# Shaping a minibinder against a bacterial nucleotidyl transferase domain

The starting design is an 85-residue minibinder that lays two helices against its target, a bacterial polymerase nucleotidyl transferase domain-containing protein. All structures and shifts in binding described here come from computation, not experiment.

Target sequence: MNRENLIAFLKAHGAEIRGYGVKSLALFGSVARDEATANSDIDLLVEFDGKVTFDCYMDLKFFLEDSLGCPVDVVSKKMLKPQIRDVIETEAIYVS

Starting design: PFEHLSLKELKKEYKRLVRNYIEGIIEGPMILDKGLKDIKELDLDDKEDREFKEYWLEFIPDIFKTIVKFGNRVKEAKNELKKRQ

A model of the two together, with the target as the first chain:
């Protein structure tokens, strides 16, 4: 997946993504660095409104994987250890 | 919940529900394992680390509840398929 095409897709589906309780969404990892290969997972950093449920997490993951046709790793910001949040945030490219 | 689906549509929905259930069974324990390992590394004198632990631990019952919910959906679809066949 090309980084710019991924950003365009996520912006176009912003309302649907917000319907899963997503407050903000960012790329990180190899796709954010524009280093992704055909076998790369898509790494998304997500902040949910309030407390995330596993149901909403899985539904968002299913929606994105079904729409993009490739594996998506959804990472909730609050599920990151506090010590690594700043590092991940530095790399993140926010879409919303 | 399946009465508006044709037999063909119901078979497709059943496959989707089974996939969702299997993915939940895989993903849930992986998240639990990661979270438990992360909790062991915390400094509980630190407020942010205590908040992380509390937030994470409230998520655990929700993982199990969701996996049960997915499994129940699979059972319901399987039973409807049996009725129609």
């Amino acid at each position: 997946m090309n980084r710019e095409n991924l950003i365009a897709f996520l912006k176009a589906h912003g309302a649907e993504i917000r319907g899963y309780g997503v407050k903000s969404l960012a790329l990180f990892g190899s796709v954010a660095r524009d280093e992704a290969t055909a076998n790369s997972d898509i790494d998304l950093l997500v902040e949910f409104d309030g407390k995330v449920t596993f149901d909403c997490y899985m539904d968002l993951k299913f929606f994105l994987e079904d729409s993009l046709g490739c594996p998506v790793d959804v990472v909730s910001k609050k599920m990151l250890k506090p010590q690594i949040r700043d590092v991940i945030e530095t790399e993140a490219i926010y879409v919303s | 919940p399946f009465e508006h689906l044709s037999l063909k549509e119901l078979k497709k929905e059943y496959k989707r529900l089974v996939r969702n259930y299997i993915e939940g069974i895989i993903e849930g324990p992986m998240i639990l394992d990661k979270g438990l390992k992360d909790i062991k590394e915390l400094d509980l004198d630190d407020k942010e680390d205590r908040e992380f632990k509390e937030y994470w631990l409230e998520f655990i019952p929700d993982i199990f509840k969701t996996i049960v919910k997915f499994g129940n959906r699979v059972k319901e679809a399987k039973n409807e398929l049996k009725k129609r066949q």

The binder's first helix runs across target Phe54, Tyr57, Met58 and Phe62. Its second helix shares that hydrophobic face and also covers target Lys51 to Thr53 and target Lys78 to Gln83. Residues belong to the binder unless marked as the target's. Each design is compared with the parent sequence, meaning the best one so far.

## The helices over target Phe54

With glutamate 27 changed to threonine and leucine 32 to isoleucine, does predicted binding match, exceed or fall short of the parent's?

Prediction: It exceeds it, and both changes are carried forward. Glu27 hydrogen-bonds to target Tyr57 but lies near the negative charge of target Asp73. Thr27 gives up that bond while still resting on target Phe54 and Met58, and a small, uncharged side chain plausibly suits this greasy patch. Position 32 makes no lasting contact either way, though its contribution cannot be separated out.

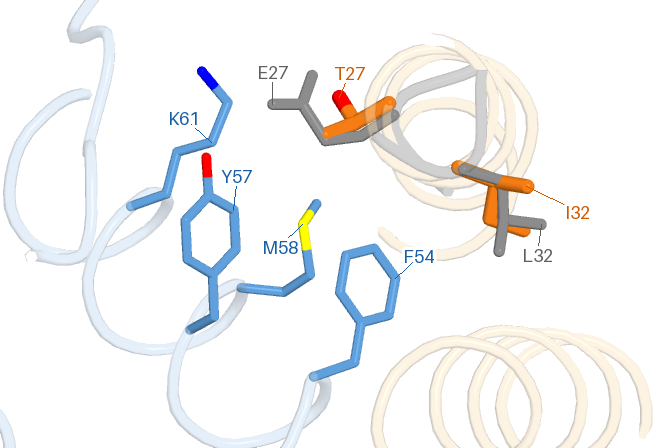
Glutamate 27 to threonine and leucine 32 to isoleucine, with old side chains gray, new ones orange, and target Phe54, Tyr57, Met58 and Lys61 blue. In every panel, a dashed line is a polar contact in that particular model; the text goes by what most predictions agree on, which may be fewer bonds.

How does a design changing glycine 24 to isoleucine and aspartate 62 to glutamine compare with the parent sequence?

Prediction: It probably underperforms, and neither change is kept. Ile24 reaches target Met58 and Phe62, but Gln62 loses the aspartate's hydrogen bond to the backbone of target Phe54 and only grazes target Thr53. That loss may outweigh the added packing.

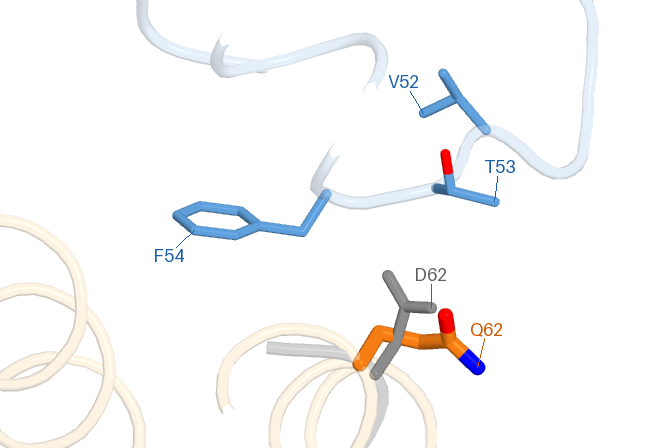
Aspartate 62 to glutamine, beside target Val52, Thr53 and Phe54.

Would changing aspartate 62 to tyrosine be worth keeping?

Prediction: No, modelled binding declines sharply. Tyr62 still lies against target Thr53, but the backbone hydrogen bond disappears, and Thr27 comes away from target Phe54 and Met58. A short carboxylate probably fits the start of this target helix in a way a bulky ring cannot.

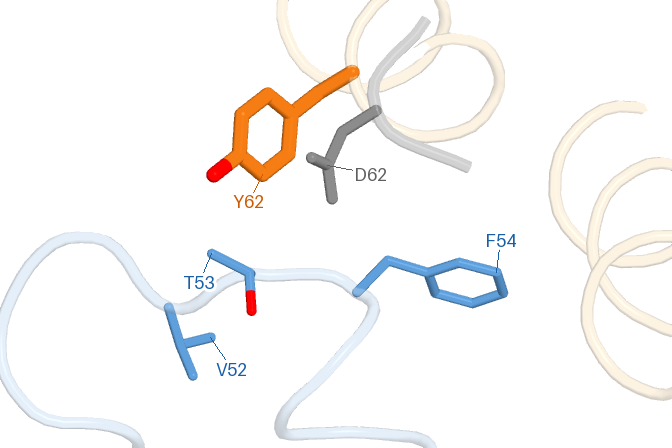
Aspartate 62 to tyrosine, beside target Val52, Thr53 and Phe54.

Is it true that changing arginine 19 to tyrosine and phenylalanine 59 to serine leaves predicted binding unaffected?

Prediction: Yes, essentially, so the parent stands. Position 19 loses its salt bridge to target Asp66, and position 59 no longer covers target Thr53 and Phe54. New hydrogen bonds, from Tyr55 to target Lys51 and from Thr66 to target Asp55, may compensate.

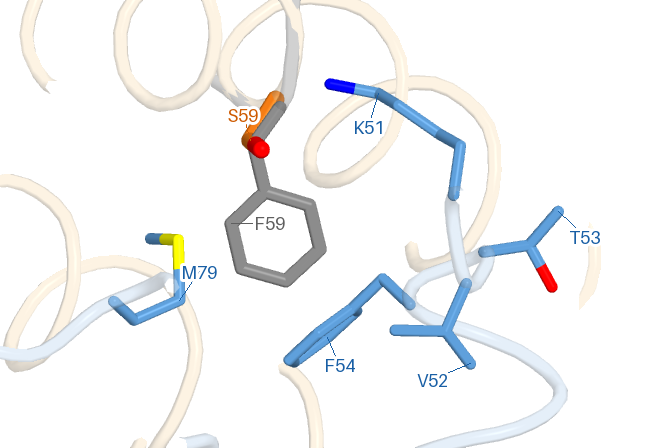
Phenylalanine 59 to serine, with target Lys51 to Phe54 and Met79.

## The aromatic rings around target Met79

Is a design changing tyrosine 55 to phenylalanine expected to bind less or more avidly than the parent sequence?

Prediction: More avidly, and the change is kept. Tyr55 leans on target Lys78 and Met79, and Phe55 holds both while adding target Val52. Removing the hydroxyl probably lets the ring settle more comfortably among nonpolar atoms.

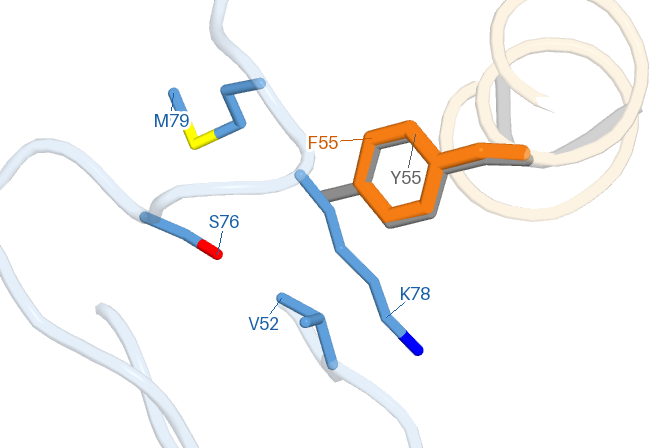
Tyrosine 55 to phenylalanine, among target Val52, Ser76, Lys78 and Met79.

Does changing phenylalanine 52 to tryptophan compromise predicted binding?

Prediction: Yes, it does, so Phe52 stays. Both rings lie along target Met79 to Pro82, and tryptophan even adds hydrogen bonds to the backbone of target Lys78 and Leu80. The contacts do not explain the decline, although the larger ring may fit less easily.

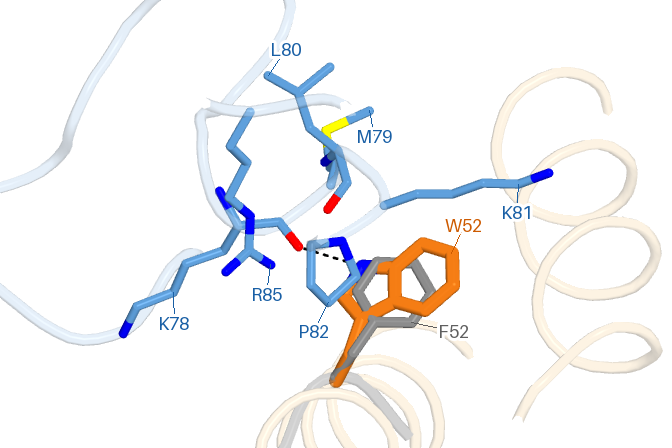
Phenylalanine 52 to tryptophan, with target Lys78 to Pro82 and Arg85.

## The ends of the interface, near target Phe62 and Lys81

With arginine 19 changed to tyrosine and glutamate 23 to isoleucine, does the design retain, exceed or fall short of the parent's computed binding?

Prediction: It retains it, and the parent is unchanged. The salt bridge to target Asp66 goes, while Ile23 keeps the contact with target Phe62 and adds target Met58. The effects may cancel, or both may be small.

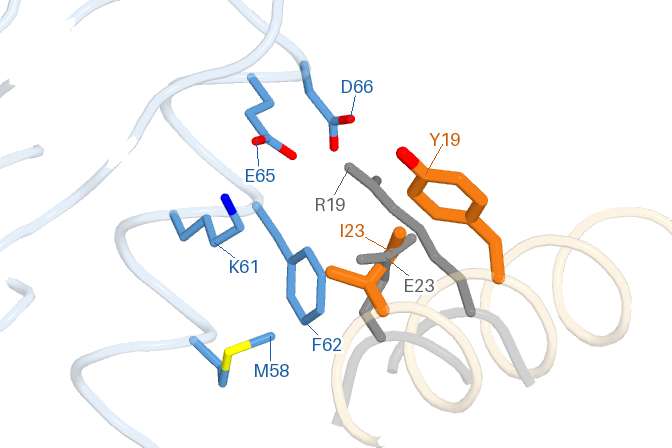
Glutamate 23 to isoleucine and arginine 19 to tyrosine, with target Met58, Phe62, Glu65 and Asp66.

How does changing glutamate 41 to aspartate affect the binder?

Prediction: It probably matches the parent, which stays in place. The shorter acid loses the salt bridge to target Lys81, suggesting that this pairing contributes little.

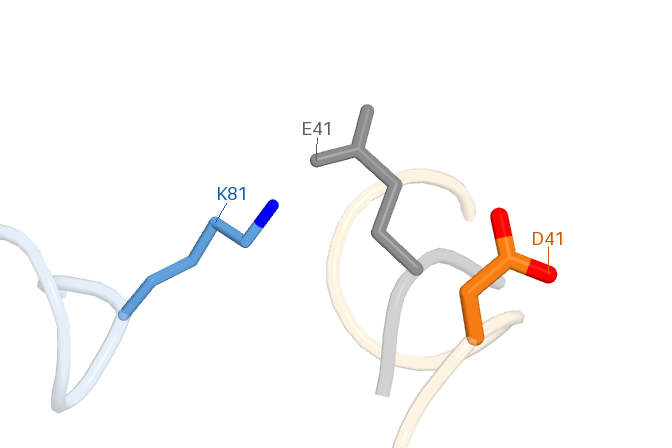
Glutamate 41 to aspartate, with target Lys81.

If glutamate 41 were changed to methionine, would that be worth keeping?

Prediction: Not especially, as modelled binding barely moves. Methionine removes the charge that pairs with target Lys81 and finds no stable partner. Salt bridges exposed to water often yield little net benefit, which may apply here.

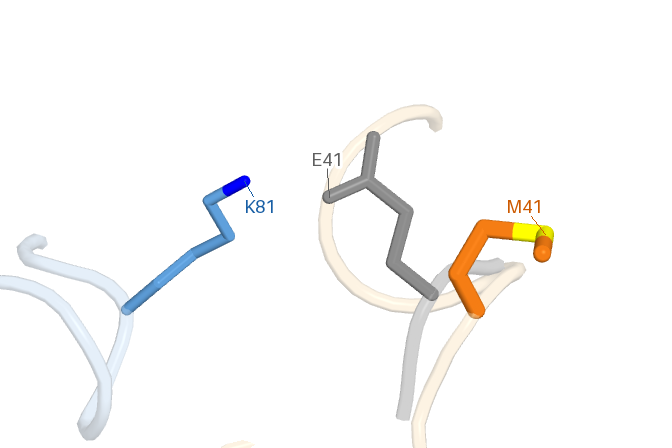
Glutamate 41 to methionine, with target Lys81.

Would changing aspartate 49 to glutamine and phenylalanine 52 to glycine leave predicted binding unaffected?

Prediction: No, it would drop, and both changes are set aside. Gln49 preserves the hydrogen bond to target Gln83 and also meets target Pro82, but Gly52 gives up all the ring's packing along target Met79 to Pro82. The missing ring is the likelier cause, and glycine may also loosen the helix, though neither change is tested alone.

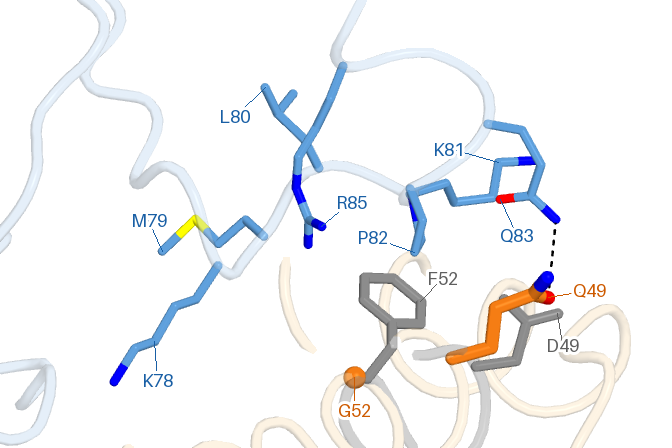
Phenylalanine 52 to glycine and aspartate 49 to glutamine, with target Lys78 to Gln83 and Arg85.

## The hydrophobic face and its charged borders

With threonine 27 changed to tryptophan and threonine 66 to valine, is the design expected to bind less or more avidly?

Prediction: Less avidly, so both threonines remain. Val66 keeps the contacts with target Phe54 and Asp55, whereas Trp27 leaves target Phe54 and Met58 and merely brushes target Lys61. Tryptophan may be too large for the site, though valine could share the blame.

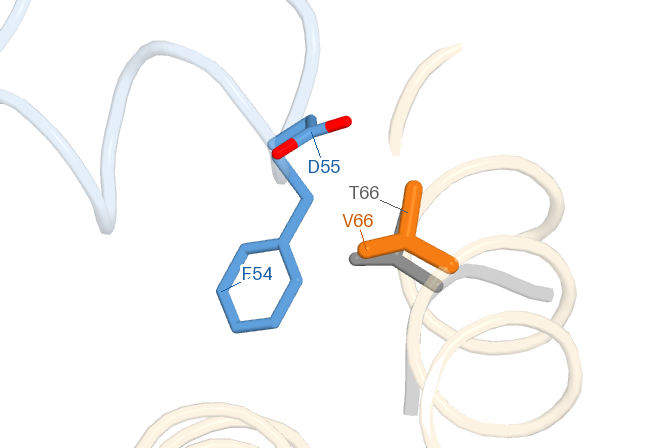
Threonine 66 to valine, beside target Phe54 and Asp55.

Does changing arginine 19 to phenylalanine and proline 29 to alanine compromise predicted binding?

Prediction: No, it strengthens it, and both changes join the parent sequence. The salt bridge to target Asp66 is lost, and neither new residue touches the target consistently. Elsewhere, Thr27 gains target Tyr57 and Phe70 gains target Phe62. Proline disrupts helices and alanine favors them, so the first helix may now sit better, but the credit belongs to the pair.

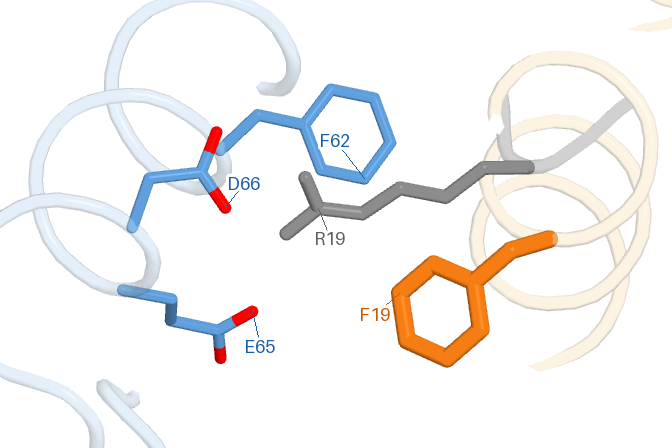
Arginine 19 to phenylalanine, with target Phe62, Glu65 and Asp66.

Does a design changing threonine 66 to histidine retain, exceed or fall short of the parent's modelled binding?

Prediction: It retains it, and Thr66 stays. Both residues touch target Phe54, and histidine also reaches target Met58 and hydrogen-bonds to target Asp55. Phe70 meanwhile loses target Met58 and Phe62, perhaps offsetting the gain.

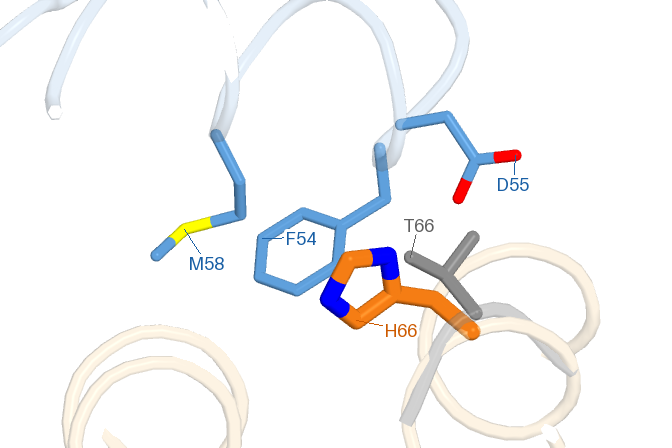
Threonine 66 to histidine, beside target Phe54, Asp55 and Met58.

How does changing glutamate 41 to tyrosine compare with the parent sequence?

Prediction: It probably performs about equally and is not adopted. Tyrosine forfeits the salt bridge to target Lys81 without a lasting replacement, again suggesting a tolerant position.

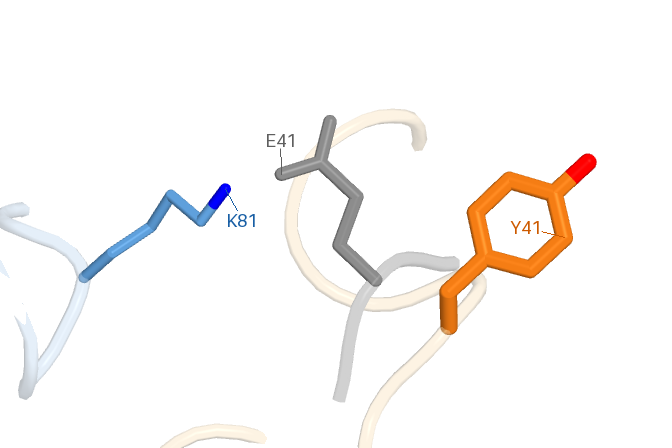
Glutamate 41 to tyrosine, with target Lys81.

Is changing phenylalanine 70 to tryptophan worth adopting?

Prediction: Not really, since computed binding hardly changes. Trp70 keeps target Met58 and Phe62 and adds target Asp55, but Thr27 and Phe59 each lose some packing. The bigger ring seems to redistribute contact without improving the fit.

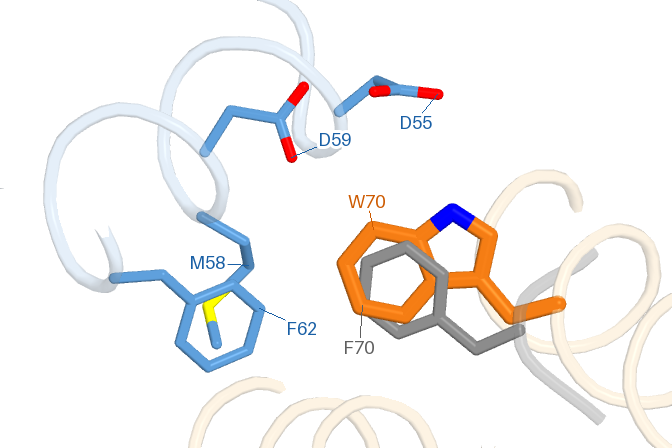
Phenylalanine 70 to tryptophan, with target Asp55, Met58, Asp59 and Phe62.

Is it true that changing glutamate 23 to arginine leaves predicted binding unaffected?

Prediction: Yes, essentially, and Glu23 is retained. Both side chains rest on target Phe62, and arginine adds salt bridges to target Glu65 and Asp66. The cost of ordering a flexible side chain and shedding its water may absorb the benefit.

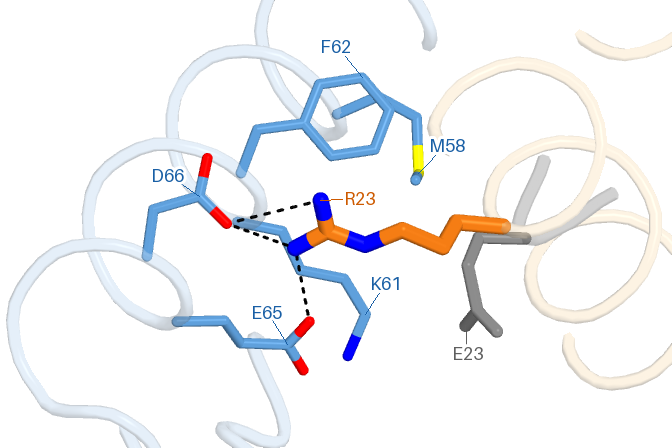
Glutamate 23 to arginine, with target Phe62, Glu65 and Asp66.

## The whole interface

The best design overall changes glutamate 27 to threonine, leucine 32 to isoleucine, tyrosine 55 to phenylalanine, arginine 19 to phenylalanine and proline 29 to alanine. It is predicted to bind far better than the start, and its interface is modelled with confidence.

Final design: PFEHLSLKELKKEYKRLVFNYIEGIITGAMIIDKGLKDIKELDLDDKEDREFKEFWLEFIPDIFKTIVKFGNRVKEAKNELKKRQ

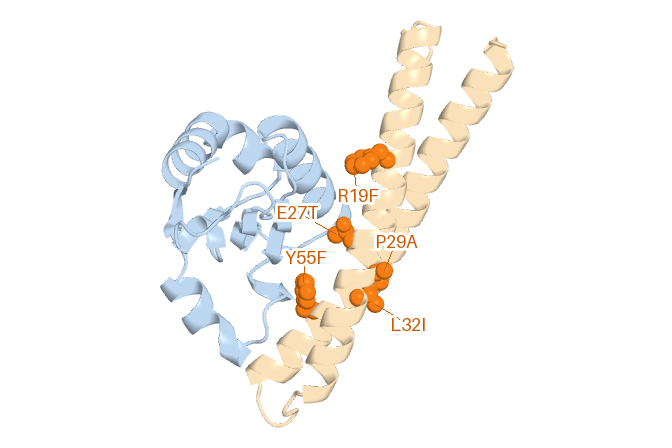
The final complex, with the target pale blue, the binder pale orange and side chains that differ from the start as orange spheres.

The predictions favor closely fitted nonpolar side chains around a precise polar contact. That means phenylalanine at 52 and 55 around target Met79, and aspartate at 62 to hydrogen-bond with the backbone of target Phe54. Paired changes also point to a small, uncharged residue at 27 against target Phe54, Tyr57 and Met58, and to a helix-friendly residue at 29.

Positions 23, 41, 66 and 70 tolerate the single changes tried, and salt bridges at the rim appear to matter little. The predictions argue against bulky rings at 27 or 62, enlarging or removing the ring at 52, and a hydroxyl on the ring at 55.